# An antibody Fv against a stress-response A/B barrel protein

The target, a stress-response A/B barrel domain-containing protein from Verrucomicrobiaceae: MHSYHVYFTPKDGVSDRELLTQVHQFMEGQFGSNLAISYRVLRMTNKASCGDLPDFHLIVDYASEADIQCAFQNMKAHYREEPHAPLMKMVSTFRVAFSKDETPEATL

The starting Fv, numbered sequentially along each chain: VH: EVQLVESGAEVKKPGSSVKVSCMASGGFSDYQYFSWVRQAPGQGLEWMGGILRYNGNTNYAQKFQGRVTITADASTSTVYMELSSLRSEDTAVYYCARYDIRVFFFMFEPTISVWGQGTTVTVSS VL: QSALTQPASLSGSPGQSITISCSGSSSDLGFFFYQSWYQQHPGKAPKLIIYDDKKRPSGVSDRLSGSKSGTTASLTISGLQAEDEADYYCSSDLFPEKYVFGGGTKLTVL

Computed backbone of the complex, before any changes:
Amino acid sequence: MHSYHVYFTPKDGVSDRELLTQVHQFMEGQFGSNLAISYRVLRMTNKASCGDLPDFHLIVDYASEADIQCAFQNMKAHYREEPHAPLMKMVSTFRVAFSKDETPEATL
Amino acid sequence: EVQLVESGAEVKKPGSSVKVSCMASGGFSDYQYFSWVRQAPGQGLEWMGGILRYNGNTNYAQKFQGRVTITADASTSTVYMELSSLRSEDTAVYYCARYDIRVFFFMFEPTISVWGQGTTVTVSS
Amino acid sequence: QSALTQPASLSGSPGQSITISCSGSSSDLGFFFYQSWYQQHPGKAPKLIIYDDKKRPSGVSDRLSGSKSGTTASLTISGLQAEDEADYYCSSDLFPEKYVFGGGTKLTVL
Repeated sequence: MHSYHVYFTPKDGVSDRELLTQVHQFMEGQFGSNLAISYRVLRMTNKASCGDLPDFHLIVDYASEADIQCAFQNMKAHYREEPHAPLMKMVSTFRVAFSKDETPEATL
Repeated sequence: EVQLVESGAEVKKPGSSVKVSCMASGGFSDYQYFSWVRQAPGQGLEWMGGILRYNGNTNYAQKFQGRVTITADASTSTVYMELSSLRSEDTAVYYCARYDIRVFFFMFEPTISVWGQGTTVTVSS
Repeated sequence: QSALTQPASLSGSPGQSITISCSGSSSDLGFFFYQSWYQQHPGKAPKLIIYDDKKRPSGVSDRLSGSKSGTTASLTISGLQAEDEADYYCSSDLFPEKYVFGGGTKLTVL
């Protein structure tokens, strides 16, 4: 399992509800035509020692790194103009990361 | 046609500061990134840092952290780079570069860049 | 020390093809990084010749091509001409936070 992570915070004047509606709407559109297996949107309820983390965390799961590459290229090909501009204009900060699941398969 | 017009050459003493400007003749867009790259005499290109117009975020090369400040003024379509505590080793040509940016799934994809002609900064006693 | 390794110099004859390599670690060059190439003639500003690993800006000759395999990017110049004599820099970025240049390659056309 390989994942794309987005950590983000709404701009001043943008409600959490407005932002999350746009995030879910965008992500649901991606499932109709791409390689993503699943996604989750998490609210940071306690940042503990990581006080500079953004308020929200989007996780998008893919079967492989090749699937991430293909999905990103497909999105580029299907969005001719700034297709993410409305969503991206709603956030004040964001950071991204990529991960690979290192959890061993369970055996009995 | 977009041009980047940099400020004129500077001669500075060690310990002082320099502020170089870069004016974009075509104006600013949120989907632009401006960076500063310097080149000492006979040396290669060295990235100093940049400013993303979209959110105003700045990133600096670790070597310059604490000495460099990059700012933008949208009303004049001008980006500034200020380098403090100048040393003779800071003698270089300072280029501004502008990148067009495509926004893509919380990623910024840099595309075409255009470069200014450079500002010579000489640091000498 | 540059994070991206280029040969310091290369030479070729008019009409030949040459390839300039640019290699790094997976933390400086790889799939999620964008590679660019710049041409710089003496006394001039750098000029972008390749972006997004292999795309050419408008007005750049199709004799210039870029490629990437693993952690190595390559610039190929076919049909060498005298005007190709210049310094060439690769760059790699995980935009906008991480940006590095190679040390540069002086290309001589003999």

The site is a largely hydrophobic cleft between the target's strands (Tyr4, Val6, Phe94, Phe98) and helices (Phe26, Phe72, Met75, Met88), with Lys76 and Lys89 at its rim. The antibody's CDR-H3 loop reaches inside, flanked by CDR-H2 and CDR-L1.

All structures and binding outcomes here are computed, not measured. Each trial is compared with the incumbent, the best design so far.

## The heavy chain around target Met88

Trial 1. What does heavy Tyr54Arg, in CDR-H2, do?

Prediction: The effect is strongly negative. The tyrosine packs against target Met88 and Lys89 and hydrogen-bonds to their backbones, whereas the variant cannot be placed with confidence. A positive charge probably suits neither the methionine nor the lysine.

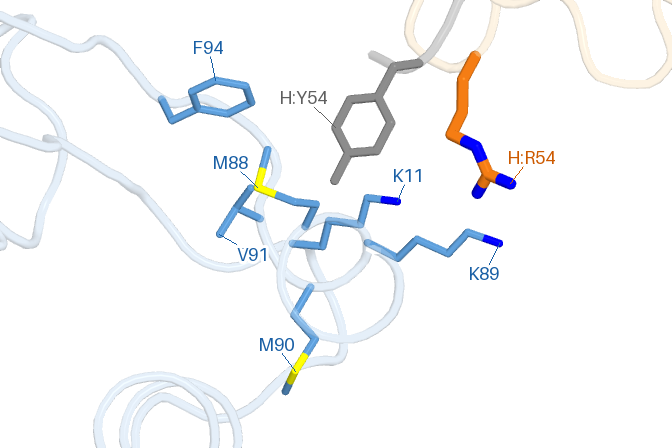
Heavy Tyr54Arg overlaid on the earlier pose near target Met88 and Lys89, with the old side chain gray, the new one orange and target residues blue. These views use one predicted model apiece and draw its polar contacts as dashes; the description keeps to bonds found in a majority of the models.

Trial 2. How do heavy Val103Asn, heavy Phe106Ser and light Tyr34Phe fare together?

Prediction: The variant is a far poorer predicted binder, with no reliable pose. In the incumbent, Val103 rests on target Met88, Phe106 nestles among target Val6, Leu87, Met88, Val91 and Phe94, and Tyr34 grazes target Lys76. Polar replacements in the cleft are a plausible cause, but no edit is isolated.

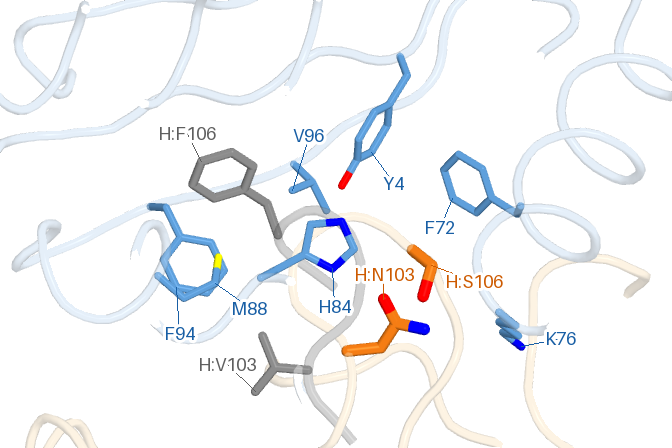
Heavy Phe106Ser and Val103Asn overlaid on the earlier pose, with target Tyr4, Met88 and Phe94.

Trial 3. What follows from heavy Phe108Ser, in CDR-H3?

Prediction: Predicted binding falls sharply. The ring lies against target Met88 and Phe94, and without it the modelled complex is uncertain. Serine is probably too small and polar to cover that surface.

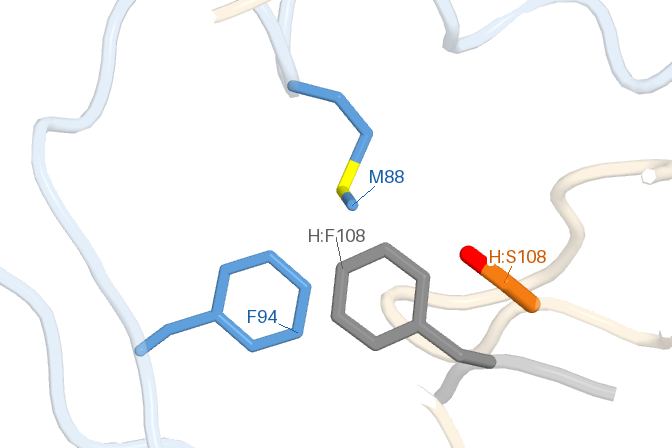
Heavy Phe108Ser beside target Met88 and Phe94.

Trial 4. What about heavy Phe106Tyr, in CDR-H3?

Prediction: The effect is strongly negative, and no dependable pose emerges. Only a hydroxyl is added, but the pocket around target Val6, Leu87 and Val91 may offer it neither room nor a hydrogen-bond partner.

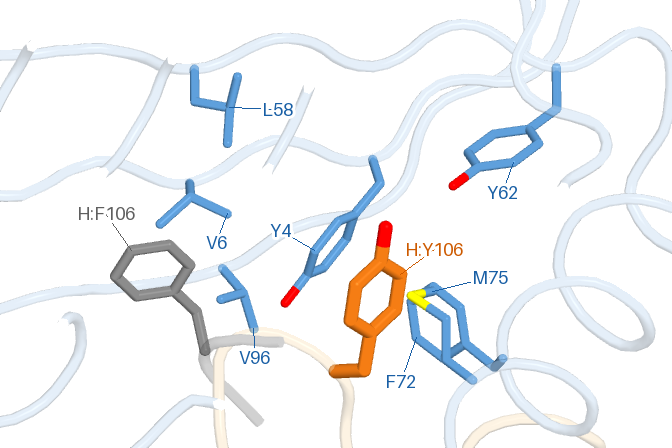
Heavy Phe106Tyr overlaid on the earlier pose, with target Tyr4, Val6 and Leu58.

## The cleft and its flanking loops

Trial 5. How does light Phe32Tyr, in CDR-L1, compare?

Prediction: The effect is about neutral, so the incumbent stays. The ring keeps target Ile68 and Phe98, trading Glu65 for Gln69 and Phe72, while heavy Glu109 loses its salt bridge to target Lys76. This more peripheral position seems to accommodate a hydroxyl.

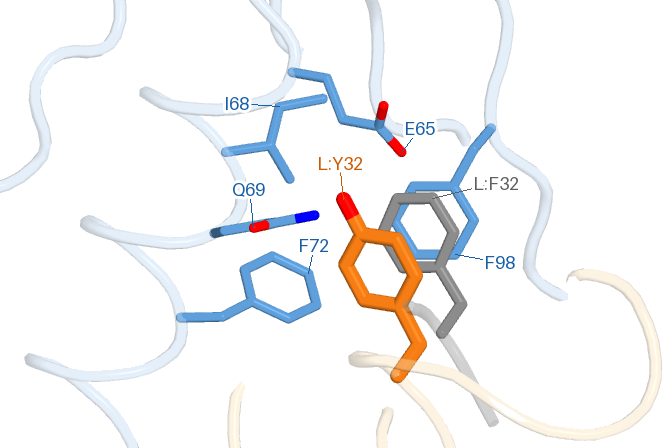
Light Phe32Tyr near target Ile68, Gln69, Phe72 and Phe98.

Trial 6. What does heavy Phe105Gly, in CDR-H3, do?

Prediction: It gives a poorer predicted binder. The phenylalanine sits among target Tyr4, Phe26, Met27, Phe72 and Met75, its backbone hydrogen-bonding to Tyr4 and His84. The variant has no trustworthy placement, perhaps because glycine empties this pocket and loosens the loop.

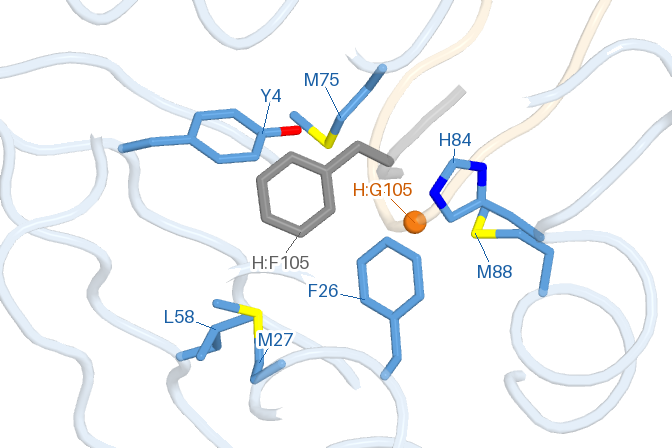
Heavy Phe105Gly overlaid on the earlier pose, with target Tyr4, Phe26 and Met75.

Trial 7. How do heavy Asn57Gln, in CDR-H2, and light Glu97Gln, in CDR-L3, fare?

Prediction: The effect is positive, and both edits enter the incumbent. Neither old residue holds a steady contact. Heavy Gln57 now lies against target Thr93 and Phe94 and hydrogen-bonds to the Phe94 backbone, while light Gln97 touches target Val96 and bonds to its backbone. Heavy Leu52 and light Pro96 also reach target Phe94, and light Leu94 reaches Val96, although heavy Tyr54 loses its bonds to target Met88 and Lys89. Long, neutral amides appear to suit this strand's exposed backbone, but the credit cannot be divided.

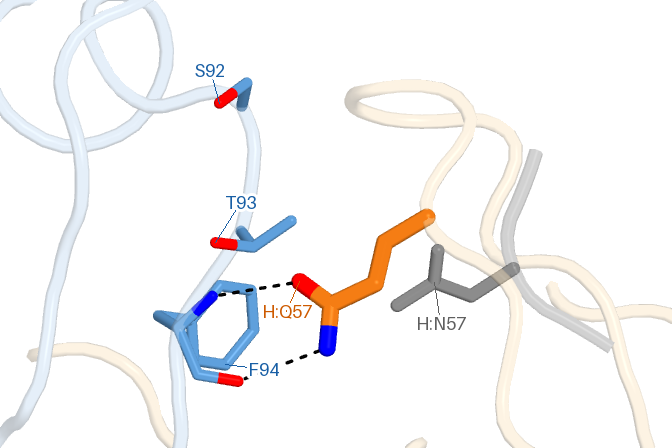
Heavy Asn57Gln beside target Ser92, Thr93 and Phe94.

Trial 8. What does light Phe32Tyr do in this new background?

Prediction: Predicted binding is essentially unchanged, and the edit is not kept. Tyrosine retains target Ile68 and Phe98 but loses Glu65 and Phe72. Those retained contacts, common to both backgrounds, may be the ones that matter.

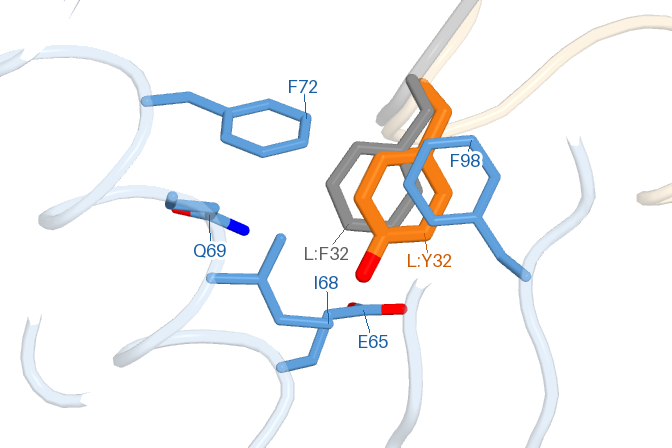
Light Phe32Tyr near target Glu65, Ile68, Phe72 and Phe98.

## The helical rim and the CDR-H3 core

Trial 9. What follows from heavy Arg102Asp, in CDR-H3?

Prediction: The variant is a poorer predicted binder. Arginine hydrogen-bonds to the backbone of target Lys76 and lies against Tyr79. Aspartate gives up both for a salt bridge with target Arg80, which apparently does not compensate, perhaps because exposed ion pairs add little in water.

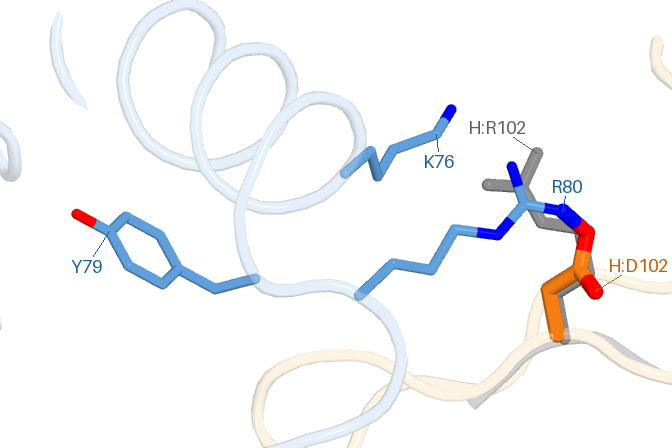
Heavy Arg102Asp near target Lys76, Tyr79 and Arg80.

Trial 10. How do heavy Tyr31His, heavy Phe104Ser and light Phe31Gln fare?

Prediction: Together their effect is strongly negative. Heavy Phe104 covers target Phe72, Met75 and Lys76, whereas serine only brushes Met75 and Met88. Heavy His31 loses a faint contact with target Glu82, and light Gln31 adds contact with target Glu65 and a hydrogen bond to Gln69. Losing the Phe104 ring is the likeliest cause, though it is not tested alone.

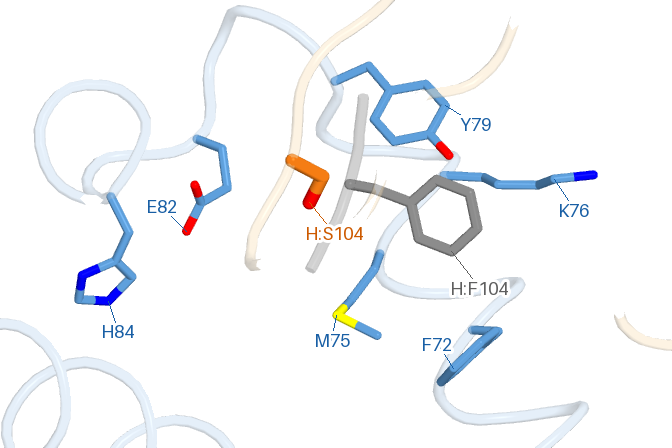
Heavy Phe104Ser near target Phe72, Met75 and Lys76.

Trial 11. What about heavy Met107Phe, heavy Phe108Leu and light Phe31Val?

Prediction: This is a better predicted binder, and all three edits carry forward. Heavy Phe107 keeps target Phe72 and Phe98 but drops Tyr4, heavy Leu108 keeps target Phe94 but drops Met88, and light Val31 adds target Glu65 to Gln69. The heavy Phe106 backbone gains a hydrogen bond to target Tyr4, and heavy Glu109 settles against target Lys76. The loop may seat better overall, with no single edit shown to be responsible. Unlike serine, leucine keeps position 108 hydrophobic.

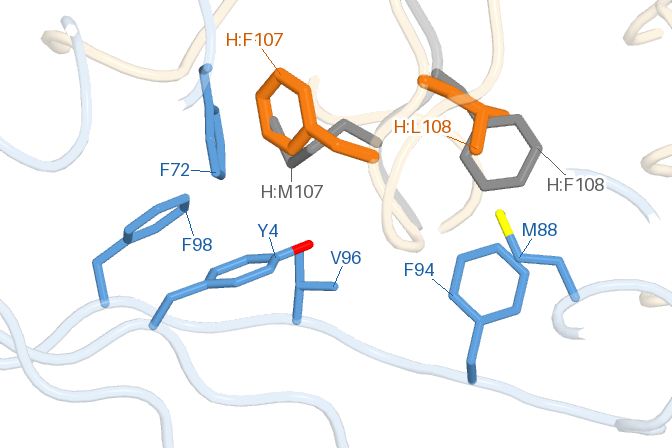
Heavy Met107Phe and Phe108Leu near target Phe72, Phe94 and Phe98.

Trial 12. What do heavy Asp30Ser and heavy Phe105Gln do?

Prediction: Their combined effect is strongly negative. Ser30 loses the salt bridge to target Lys89. Of the pocket Phe105 now fills (target Tyr4, Phe26, Met27, Leu58, Val60 and Met75), glutamine keeps only Phe26, turning to touch Leu87 and bond to its backbone. A few new contacts elsewhere do not make up the difference. Either edit could contribute, though the glycine result also suggests this pocket needs filling.

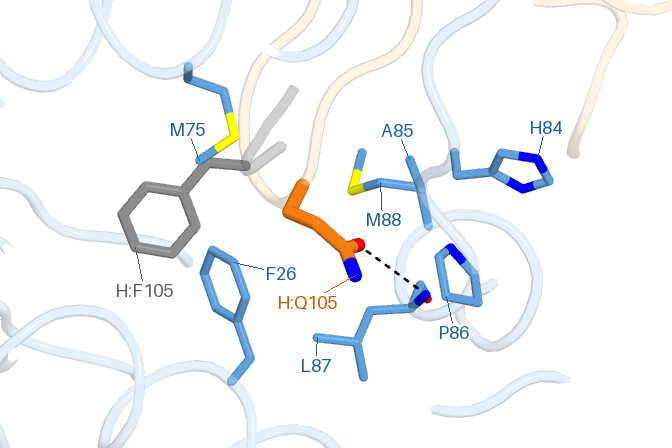
Heavy Phe105Gln near target Phe26, Met75 and Leu87.

Trial 13. How does heavy Tyr54Val, in CDR-H2, compare?

Prediction: The effect is positive, and this variant becomes the incumbent. Valine still rests on target Met88 and Lys89 but lacks the tyrosine's current hydrogen bond to the target Ala85 backbone. The contacts alone do not explain the gain. Taken with the arginine result, it suggests that an uncharged, hydrophobic side chain suffices here.

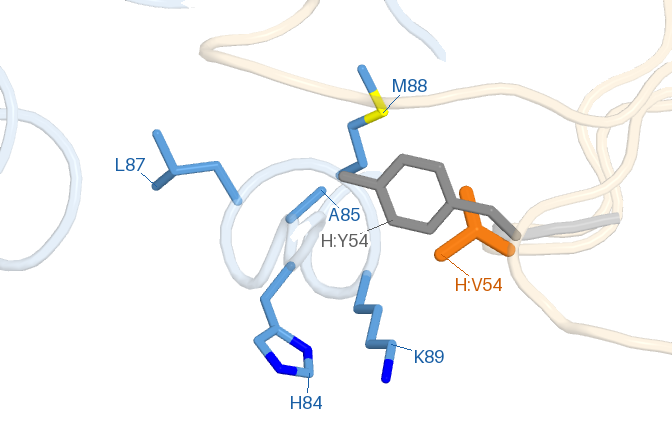
Heavy Tyr54Val near target Ala85, Met88 and Lys89.

Trial 14. What follows from heavy Tyr31Phe, heavy Phe105Ile and heavy Phe106Val?

Prediction: The result is a much poorer predicted binder. Ile105 retains only target Phe26, Val106 leaves its pocket for target Tyr4 and Phe26, and Phe31 shifts from target Ala85 to Pro83. Heavy Phe107 moves from target Phe98 toward Met75 and Lys76, while heavy Leu52 and Phe104 lose target Phe94 and Phe72, respectively. Smaller branched side chains probably cannot hold the loop in place, although the edits are not separated.

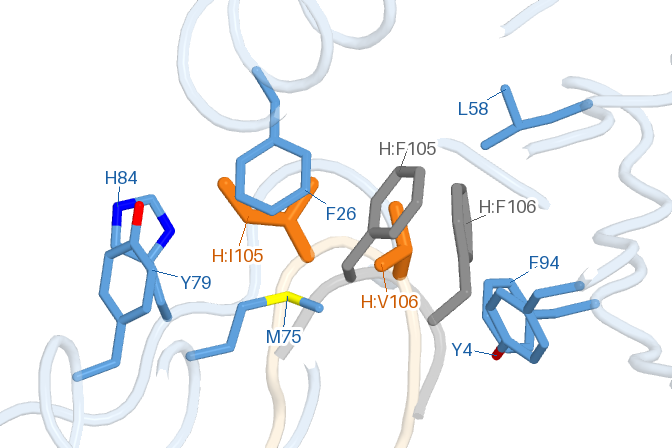
Heavy Phe105Ile and Phe106Val near target Tyr4, Phe26 and Phe94.

## The whole interface

The best design comes from trial 13 and is a far better predicted binder than the start, with a confidently modelled interface. It carries heavy Tyr54Val, Asn57Gln, Met107Phe and Phe108Leu, plus light Phe31Val and Glu97Gln.

Its sequence: VH: EVQLVESGAEVKKPGSSVKVSCMASGGFSDYQYFSWVRQAPGQGLEWMGGILRVNGQTNYAQKFQGRVTITADASTSTVYMELSSLRSEDTAVYYCARYDIRVFFFFLEPTISVWGQGTTVTVSS VL: QSALTQPASLSGSPGQSITISCSGSSSDLGVFFYQSWYQQHPGKAPKLIIYDDKKRPSGVSDRLSGSKSGTTASLTISGLQAEDEADYYCSSDLFPQKYVFGGGTKLTVL

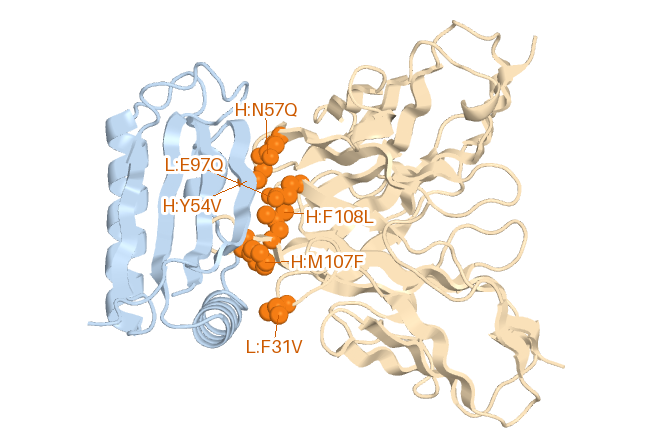
The final complex, with the target pale blue, the binder pale orange and side chains that differ from the start as orange spheres.

The predictions favor a hydrophobic CDR-H3 filling the cleft: phenylalanine at heavy 105 and 106, probably also at 104, and nonpolar bulk at 107 and 108. Around it, they favor valine at heavy 54 against target Met88 and Lys89, and the glutamine pair at heavy 57 and light 97 along the backbone of target Phe94 and Val96. Heavy Arg102, and possibly Asp30, are worth keeping, while light 32 accepts phenylalanine or tyrosine.

They disfavor small or polar side chains in the cleft, even an added hydroxyl at heavy 106, as well as arginine at heavy 54 and aspartate at heavy 102.